# Mutations in a minibinder against ribosome-binding factor A

The surface that the binder covered on ribosome-binding factor A from Oceanospirillales consisted mainly of a loop and a neighbouring helical stretch. It combined nonpolar side chains and exposed backbone groups with both acidic and basic residues. The structures and binding effects described here were all predicted by computation, and none was measured.

Target sequence, possibly one domain of the protein: MSREFKRTDRIGEQLQKELAQLIQFQVKDPRLGMVTVNHVRISPDLGHADVFVTVLGKDSEAEAKDDLAVLNSATGFLRREVGKAIKMRVLPQLRFRYDTSLVQGQKLSSLIEKAVSEDKARNQDDSADQNQQED

Starting binder, 86 residues: SSLREQVLEKFAEEAGKTKQLIPDAIYKRFMKYAGKLSDEKLREILKDDKLIKEAVEYLERYNQAETEEEGKKVLRDFDRFLEENQ

The predicted pose of the binder on its target:
Amino acid sequence: MSREFKRTDRIGEQLQKELAQLIQFQVKDPRLGMVTVNHVRISPDLGHADVFVTVLGKDSEAEAKDDLAVLNSATGFLRREVGKAIKMRVLPQLRFRYDTSLVQGQKLSSLIEKAVSEDKARNQDDSADQNQQED
Amino acid sequence: SSLREQVLEKFAEEAGKTKQLIPDAIYKRFMKYAGKLSDEKLREILKDDKLIKEAVEYLERYNQAETEEEGKKVLRDFDRFLEENQ
Repeated sequence: MSREFKRTDRIGEQLQKELAQLIQFQVKDPRLGMVTVNHVRISPDLGHADVFVTVLGKDSEAEAKDDLAVLNSATGFLRREVGKAIKMRVLPQLRFRYDTSLVQGQKLSSLIEKAVSEDKARNQDDSADQNQQED
Repeated sequence: SSLREQVLEKFAEEAGKTKQLIPDAIYKRFMKYAGKLSDEKLREILKDDKLIKEAVEYLERYNQAETEEEGKKVLRDFDRFLEENQ
């Protein structure tokens, strides 16, 4: 990995910690559910940060859409406040996203299993033809 | 609930129509403002939502401000707005 990816991993971990504390302690919004900041992915040029969250009792992005809209309404405020703690001259623009990593992993595993099964079926048909050729 | 609590609830409800997060700095200012008001003024605010809608516009500006100085200016403008509407 390049030095930039290792540095962005560190900054992402700092952002995760600081955003979690900021949301917990400096937001007095009764409409916002209990938000967990799971991880932060920063672009290599440090221009953007995707902040992946879940909300207690909500199992999908559709269920959490109002929470996400509330968080994304205040990216300026959140960016300014974490900048006090992190001391970067240029902080990435924040985008809050629902963490679908478990659901996406399940979908990818299912697609891989389907592709492997279809390839085995194709290879069995090809193998039958090749069996006629081999001793 | 008290008239002050009703005014605070109306502020939060109006912010919710546009999905605006309410930072502590904004909430505390509005709470302090509502605490200074007479019952007559509180009833006026509850009857006509113009002041609440204007307050939410300052909230929106604060949430979107790009720099610390812009954010501080919004807070000063909000303080002035609240003072002018006592």

A short binder strand, from Leu21 to Pro23, ran alongside the target loop around Lys28. The end of the binder's fourth helix and the residues following it met the target between Ala74 and Lys84. In each round, a script introduced one or more mutations into the reference, meaning the best design up to that point, and the variant was compared with it.

## The binder strand and the contacts with the target's helical stretch

Round 1 combined Q20Y and L21R, and the modelled interface deteriorated sharply. The variant could not be placed reliably on the target. Binder Gln20 had only grazed the target, whereas Leu21 had rested among target Val27, Val70, Leu71, Ala74 and Phe77. Burying a charged arginine in such a nonpolar pocket was a plausible cause, although the two mutations were not separated.

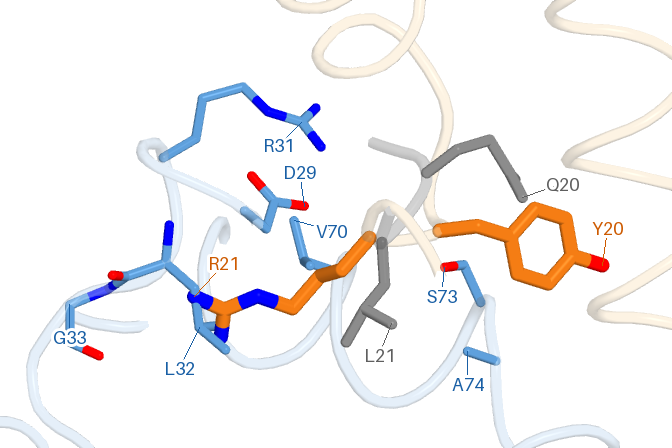
L21R and Q20Y laid onto the reference pose near target Asp29, Val70, Ser73 and Ala74, with old side chains in gray, new ones in orange and target residues in blue. Dashes in these pictures mark polar contacts in a single prediction; only those that persist from model to model count as bonds in the text.

In round 2, E68I was computed to be strongly unfavorable. Binder Glu68 had formed a salt bridge with target Lys84 while lying close to the like charge of target Glu81. Isoleucine removed both the attraction and the repulsion, and no dependable binding arrangement emerged. This suggested that the salt bridge was worth more than the repulsion cost.

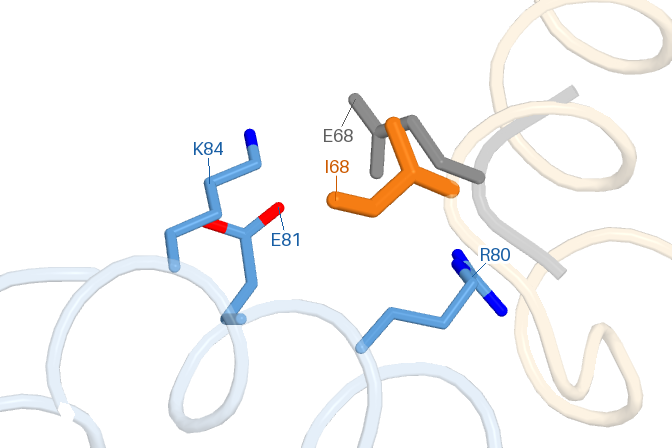
E68I superimposed on the reference pose, with target Arg80, Glu81 and Lys84.

Round 3 tested L21K alone, which gave a much poorer predicted binder. Its position on the target was uncertain. Lysine has a hydrocarbon stem but ends in a charged amine that needs water or a polar partner, and the pocket around target Val27, Val70 and Phe77 probably offered neither. A change at this one position was thus enough to disrupt the modelled complex.

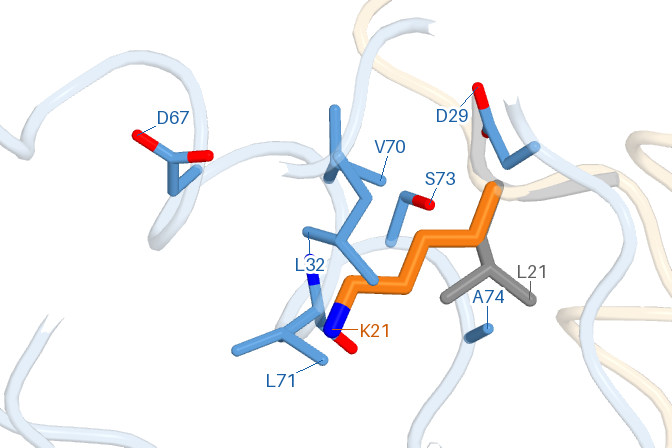
L21K placed on the reference pose near target Leu32, Val70, Leu71 and Ala74.

N63F, in round 4, was predicted to be severely damaging, and the complex lost its well-defined geometry. Binder Asn63, at the end of the fourth helix, had lain against target Ala74 and made backbone-to-backbone hydrogen bonds with Gly76 and Phe77. Phenylalanine has the same backbone groups, but its ring may have been too large to let the two chains approach so closely.

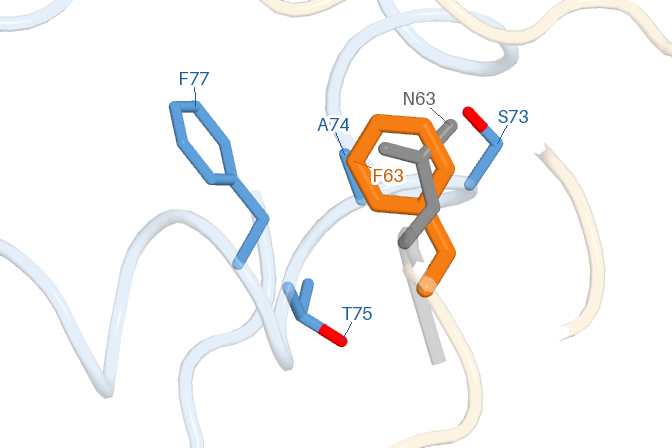
N63F overlaid on the reference pose beside target Ser73, Ala74, Thr75 and Phe77.

## The residues flanking the binder strand

Round 5 paired A15E with K19W, and the result was computed to be highly unfavorable. No convincing complex was obtained. Binder Ala15 had made no consistent contact, while Lys19, in the loop before the strand, had leaned on target Asp66 and Ala69 and formed a salt bridge with Asp66. Tryptophan removed that charge pairing and added bulk, but the new glutamate could also have contributed.

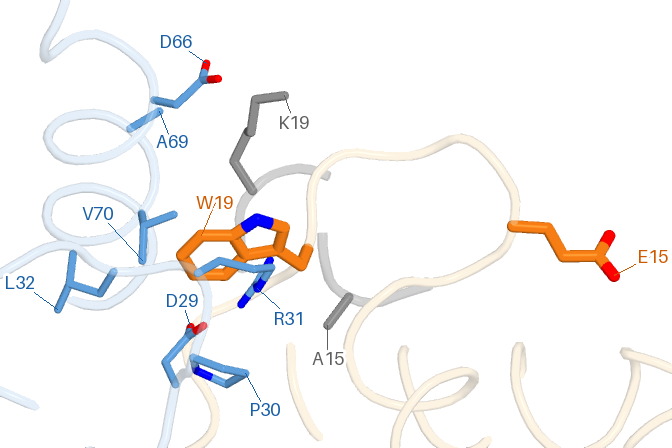
K19W and A15E laid onto the reference pose near target Arg31, Asp66, Ala69 and Val70.

With Q20K and D24W in round 6, the modelled interface deteriorated greatly, leaving the binder without a clear placement. Binder Asp24, just after the strand, had touched target Gln26 and hydrogen-bonded to it backbone to backbone. An indole ring might have crowded this pairing, or lysine might have been ill suited to the peripheral position 20.

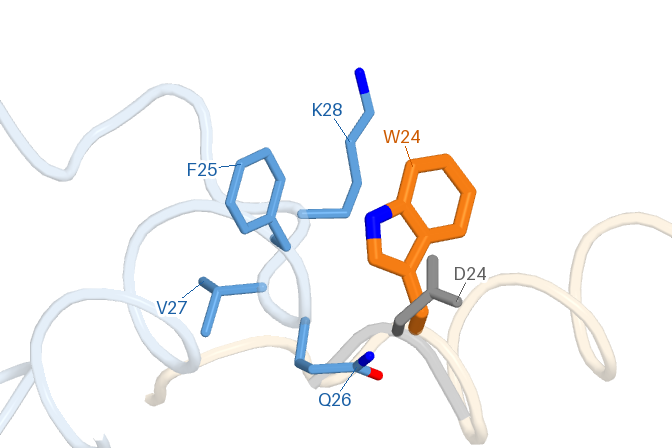
D24W with target Phe25, Gln26, Val27 and Lys28.

Round 7 introduced K19R, Y27N, Y62V and A65L, together yielding a far poorer predicted binder. The way it bound could not be established. In the reference, binder Tyr27 had lain against target Lys28 and Tyr62 against target Phe77, and the backbones of Tyr62 and Ala65 had hydrogen-bonded to target Arg80. Shrinking both tyrosines probably sacrificed packing surface. Arginine preserved the charge at position 19, but no individual effect could be assigned.

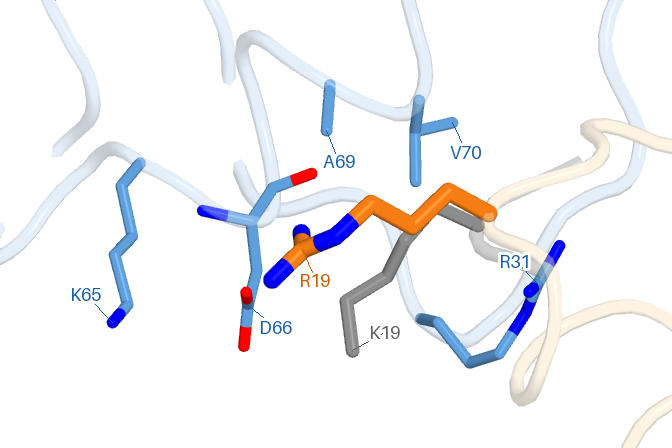
K19R superimposed on the reference pose near target Lys65, Asp66, Ala69 and Val70.

The round 8 mutations, Q20Y and T67Y, were predicted to be very damaging. Again there was no trustworthy model of the complex. Both original residues sat in binder loops at the margin, with Gln20 brushing target Asp29, Val70 and Ser73, and Thr67 brushing Arg80. Such faint contacts did not explain the loss. Every variant carrying Q20Y fared badly, but it was never tested alone.

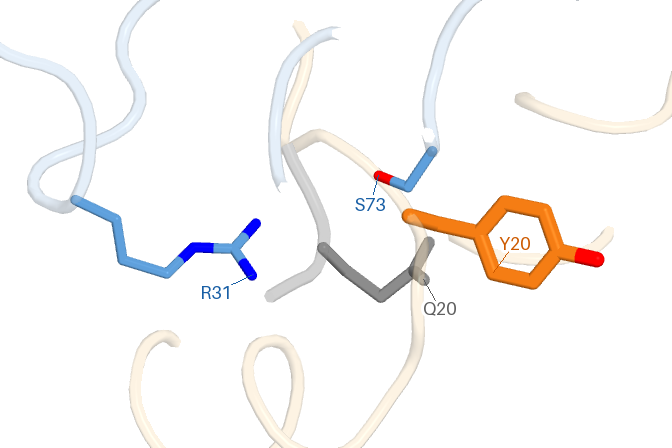
Q20Y with target Arg31 and Ser73.

## Along the target loop and at the edges of the site

In round 9, I22Y made the modelled interface deteriorate markedly. Binder Ile22 had paired its backbone with that of target Lys28, and had both touched Asp29 and made a backbone hydrogen bond to it. Tyrosine kept the Lys28 pairing and lay against both residues, while binder Leu21 additionally reached target Leu78. The hydrogen bond to Asp29, however, disappeared. The larger ring may have shifted the strand, and the added packing did not compensate.

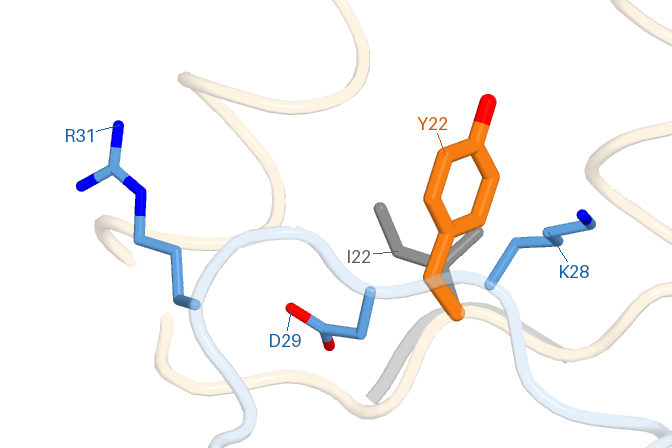
I22Y with target Lys28, Asp29 and Arg31.

Round 10 brought in A12Y and E66Q, which were computed to be favorable, and the variant became the reference. In the binder's first helix, Ala12 had scarcely reached target Arg31, whereas Tyr12 settled against Pro30, a good partner for an aromatic ring. At the other edge, binder Glu66 had only skimmed target Arg79, Arg80 and Gln93, whereas Gln66 formed a hydrogen bond with Gln93. Either new contact could have supplied the gain.

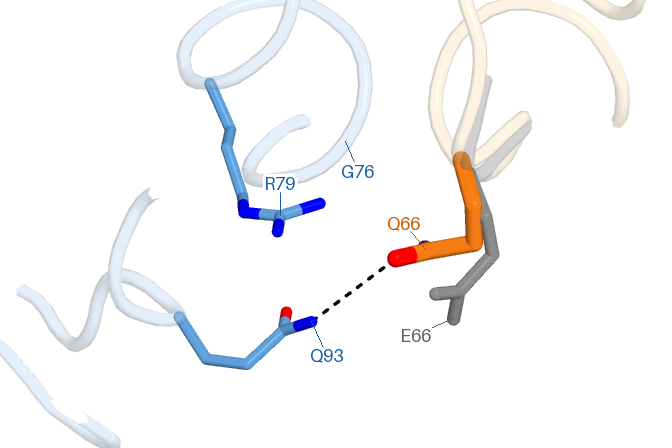
E66Q with target Gly76, Arg79 and Gln93.

D24K followed in round 11 and gave a better predicted binder, so it too was carried forward. Binder Lys24 retained the aspartate's packing and backbone pairing with target Gln26 and added a hydrogen bond to the backbone of Phe25. Binder Ile22 also regained its packing against target Asp29. The longer side chain, or removal of an acid near the target loop, could have been responsible.

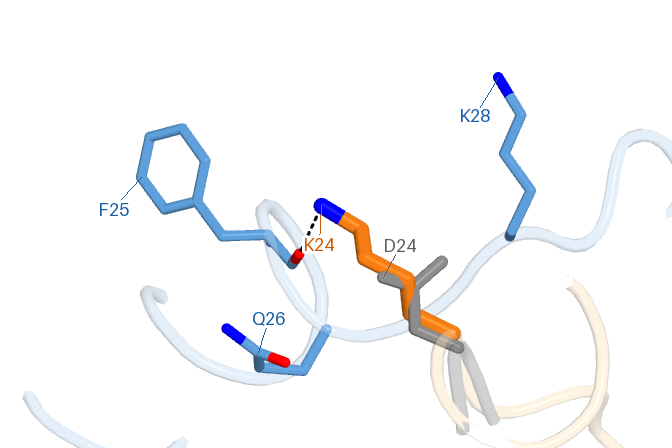
D24K with target Phe25, Gln26 and Lys28.

In round 12, I22T was predicted to be highly damaging. The variant had no reliable placement, so the fate of the bonds to target Lys28 and Asp29 was unknown. Threonine shares isoleucine's strand-favoring branched shape but is smaller and more polar, and it may have given this reference too little support at the loop.

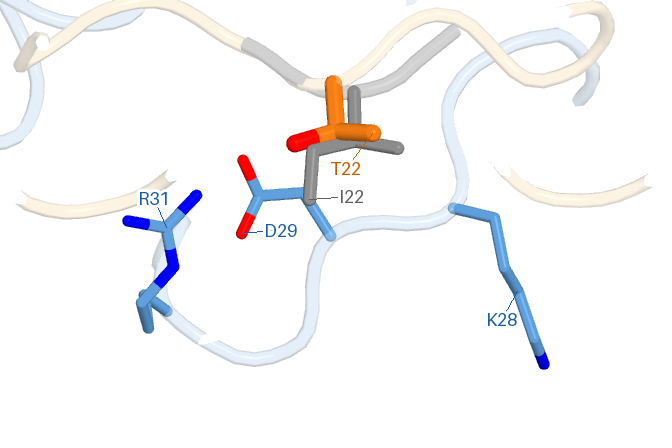
I22T overlaid on the reference pose near target Lys28, Asp29 and Arg31.

Round 13 combined I22T with A34L, E60K and E68D, and the modelled interface improved. All four mutations entered the reference. Binder Thr22 reproduced the isoleucine's contacts with target Lys28 and Asp29, and binder Tyr12 gained a hydrogen bond to the Lys28 backbone. Binder Asp68 kept the salt bridge with target Lys84, though close to Glu81.

Binder positions 34 and 60 had no persistent target contact before or after, so any effect there was presumably indirect, perhaps through helix stability or overall charge. The contacts did not explain the contrast with round 12. The outcome of I22T evidently depended on its companions, and none of the four could be credited alone.

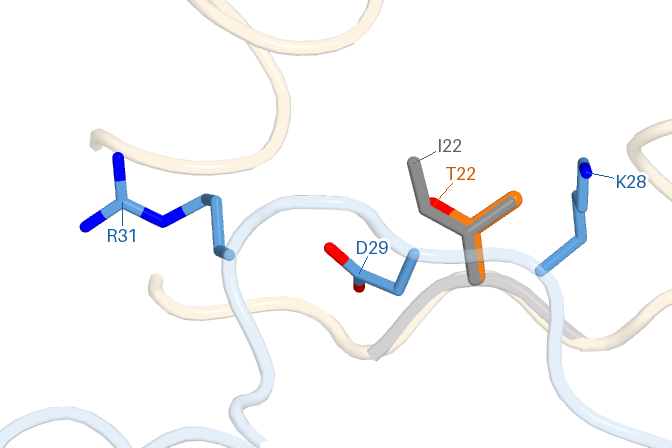
I22T with target Lys28, Asp29 and Arg31.

## The start of the second binder helix and the nonpolar pocket

K24Y and Y27Q, in round 14, were computed to be strongly unfavorable. Binder Tyr24 preserved the packing and backbone pairing with target Gln26 and also touched Lys28, while binder Gln27 still lay against Lys28. With no contact lost, the reason was unclear. Glutamine may have covered the lysine less well than an aromatic ring had, or the new ring at position 24 may have fitted poorly.

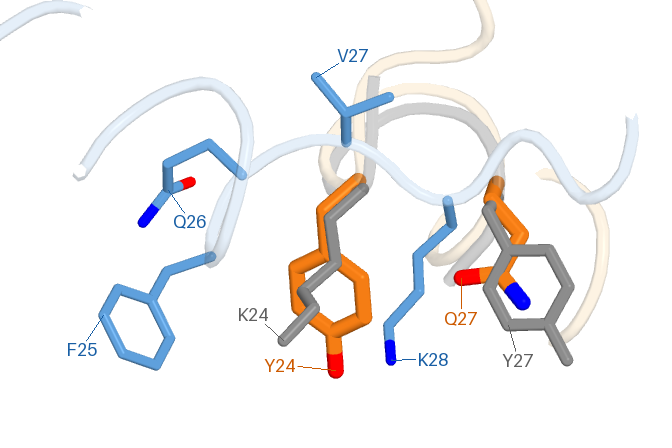
K24Y and Y27Q with target Phe25, Gln26, Val27 and Lys28.

Round 15 tested L21H, a much poorer predicted binder that lacked a settled position on the target. In this reference, binder Leu21 had nestled against target Val27, Val70, Ala74 and Phe77. Histidine is often neutral, but its flat ring carries nitrogens that need hydrogen-bond partners. The result suggested that the pocket disfavored polarity generally, beyond positive charge alone.

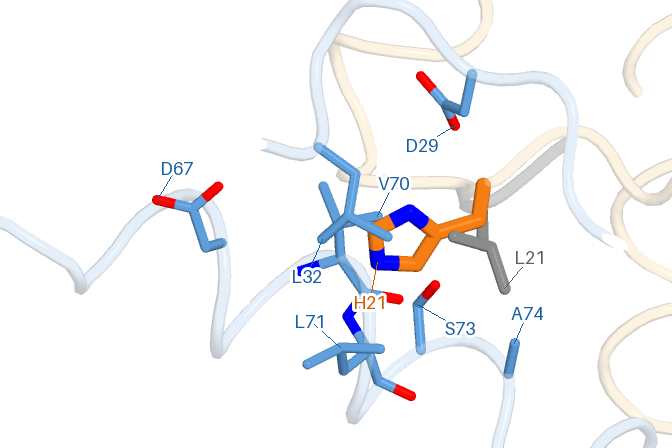
L21H placed on the reference pose near target Leu32, Val70, Leu71 and Ala74.

When L21K and D68Q were combined in round 16, the modelled interface deteriorated steeply and no credible complex remained. The variant replaced the binder's pocket-filling leucine and removed the charge that had paired with target Lys84. Since L21K had been enough for such a loss in round 3, this outcome said little about glutamine at position 68.

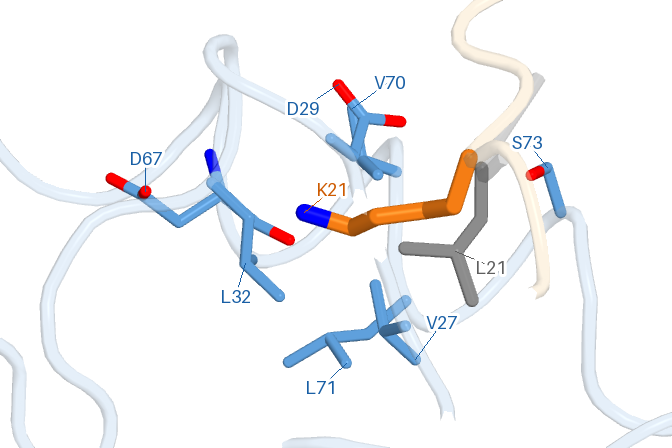
L21K laid onto the reference pose near target Val27, Leu32, Val70 and Leu71.

In round 17, K24L was predicted to be tolerated, with essentially no change, and the reference kept its lysine. Binder Leu24 made the same packing contact and backbone pairing with target Gln26. The lysine's hydrogen bond to target Phe25 had already been absent from this reference. Positive charge therefore appeared unnecessary, and the gain in round 11 may have come from losing the aspartate or lengthening the side chain.

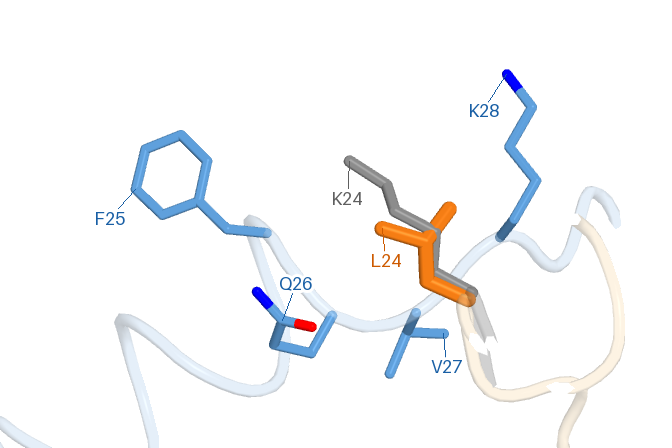
K24L with target Phe25, Gln26, Val27 and Lys28.

## The resulting interface

The best design overall came from round 13 and carried A12Y, I22T, D24K, A34L, E60K, E66Q and E68D. It was a far better predicted binder than the starting design, and its interface was modelled with confidence.

Its sequence: SSLREQVLEKFYEEAGKTKQLTPKAIYKRFMKYLGKLSDEKLREILKDDKLIKEAVEYLKRYNQAQTDEEGKKVLRDFDRFLEENQ

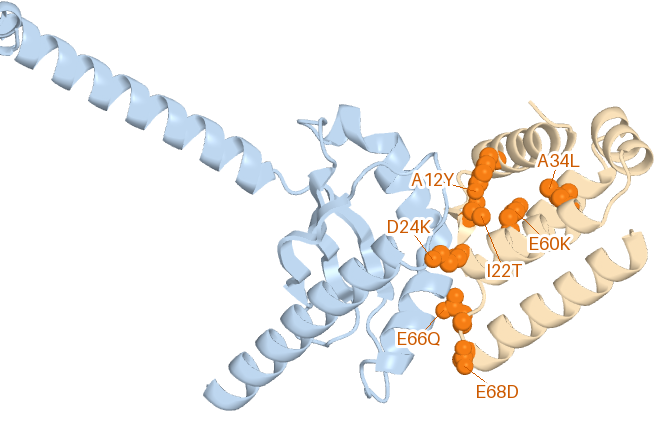
The complete final complex, with the target in pale blue, the binder in pale orange and side chains differing from the start as orange spheres.

The predictions favored a nonpolar anchor in the pocket formed by target Val27, Val70, Ala74 and Phe77, supplied by binder Leu21. They also favored close backbone pairing, of binder positions 22 and 24 with target Lys28 and Gln26, and of binder Asn63 with target Gly76 and Phe77. Position 22 suited isoleucine or, in one combination, threonine, while position 24 accepted lysine or leucine. Position 68 suited an acid facing target Lys84.

Around this core, the best design placed binder Tyr12 on target Pro30, Tyr27 on Lys28, and Pro23 and Tyr62 on Phe77, although these contacts were not tested individually. Neither the salt bridge from binder Lys19 to target Asp66 nor the hydrogen bond from binder Gln66 to target Gln93 persisted in that model, so neither appeared essential.

The predictions argued against charged or polar side chains at binder position 21, aromatic rings at positions 22 and 63, and a hydrophobic replacement for the acid at position 68. Large aromatics at positions 19, 20, 24 and 67 also warranted caution, although each was tried only alongside other mutations.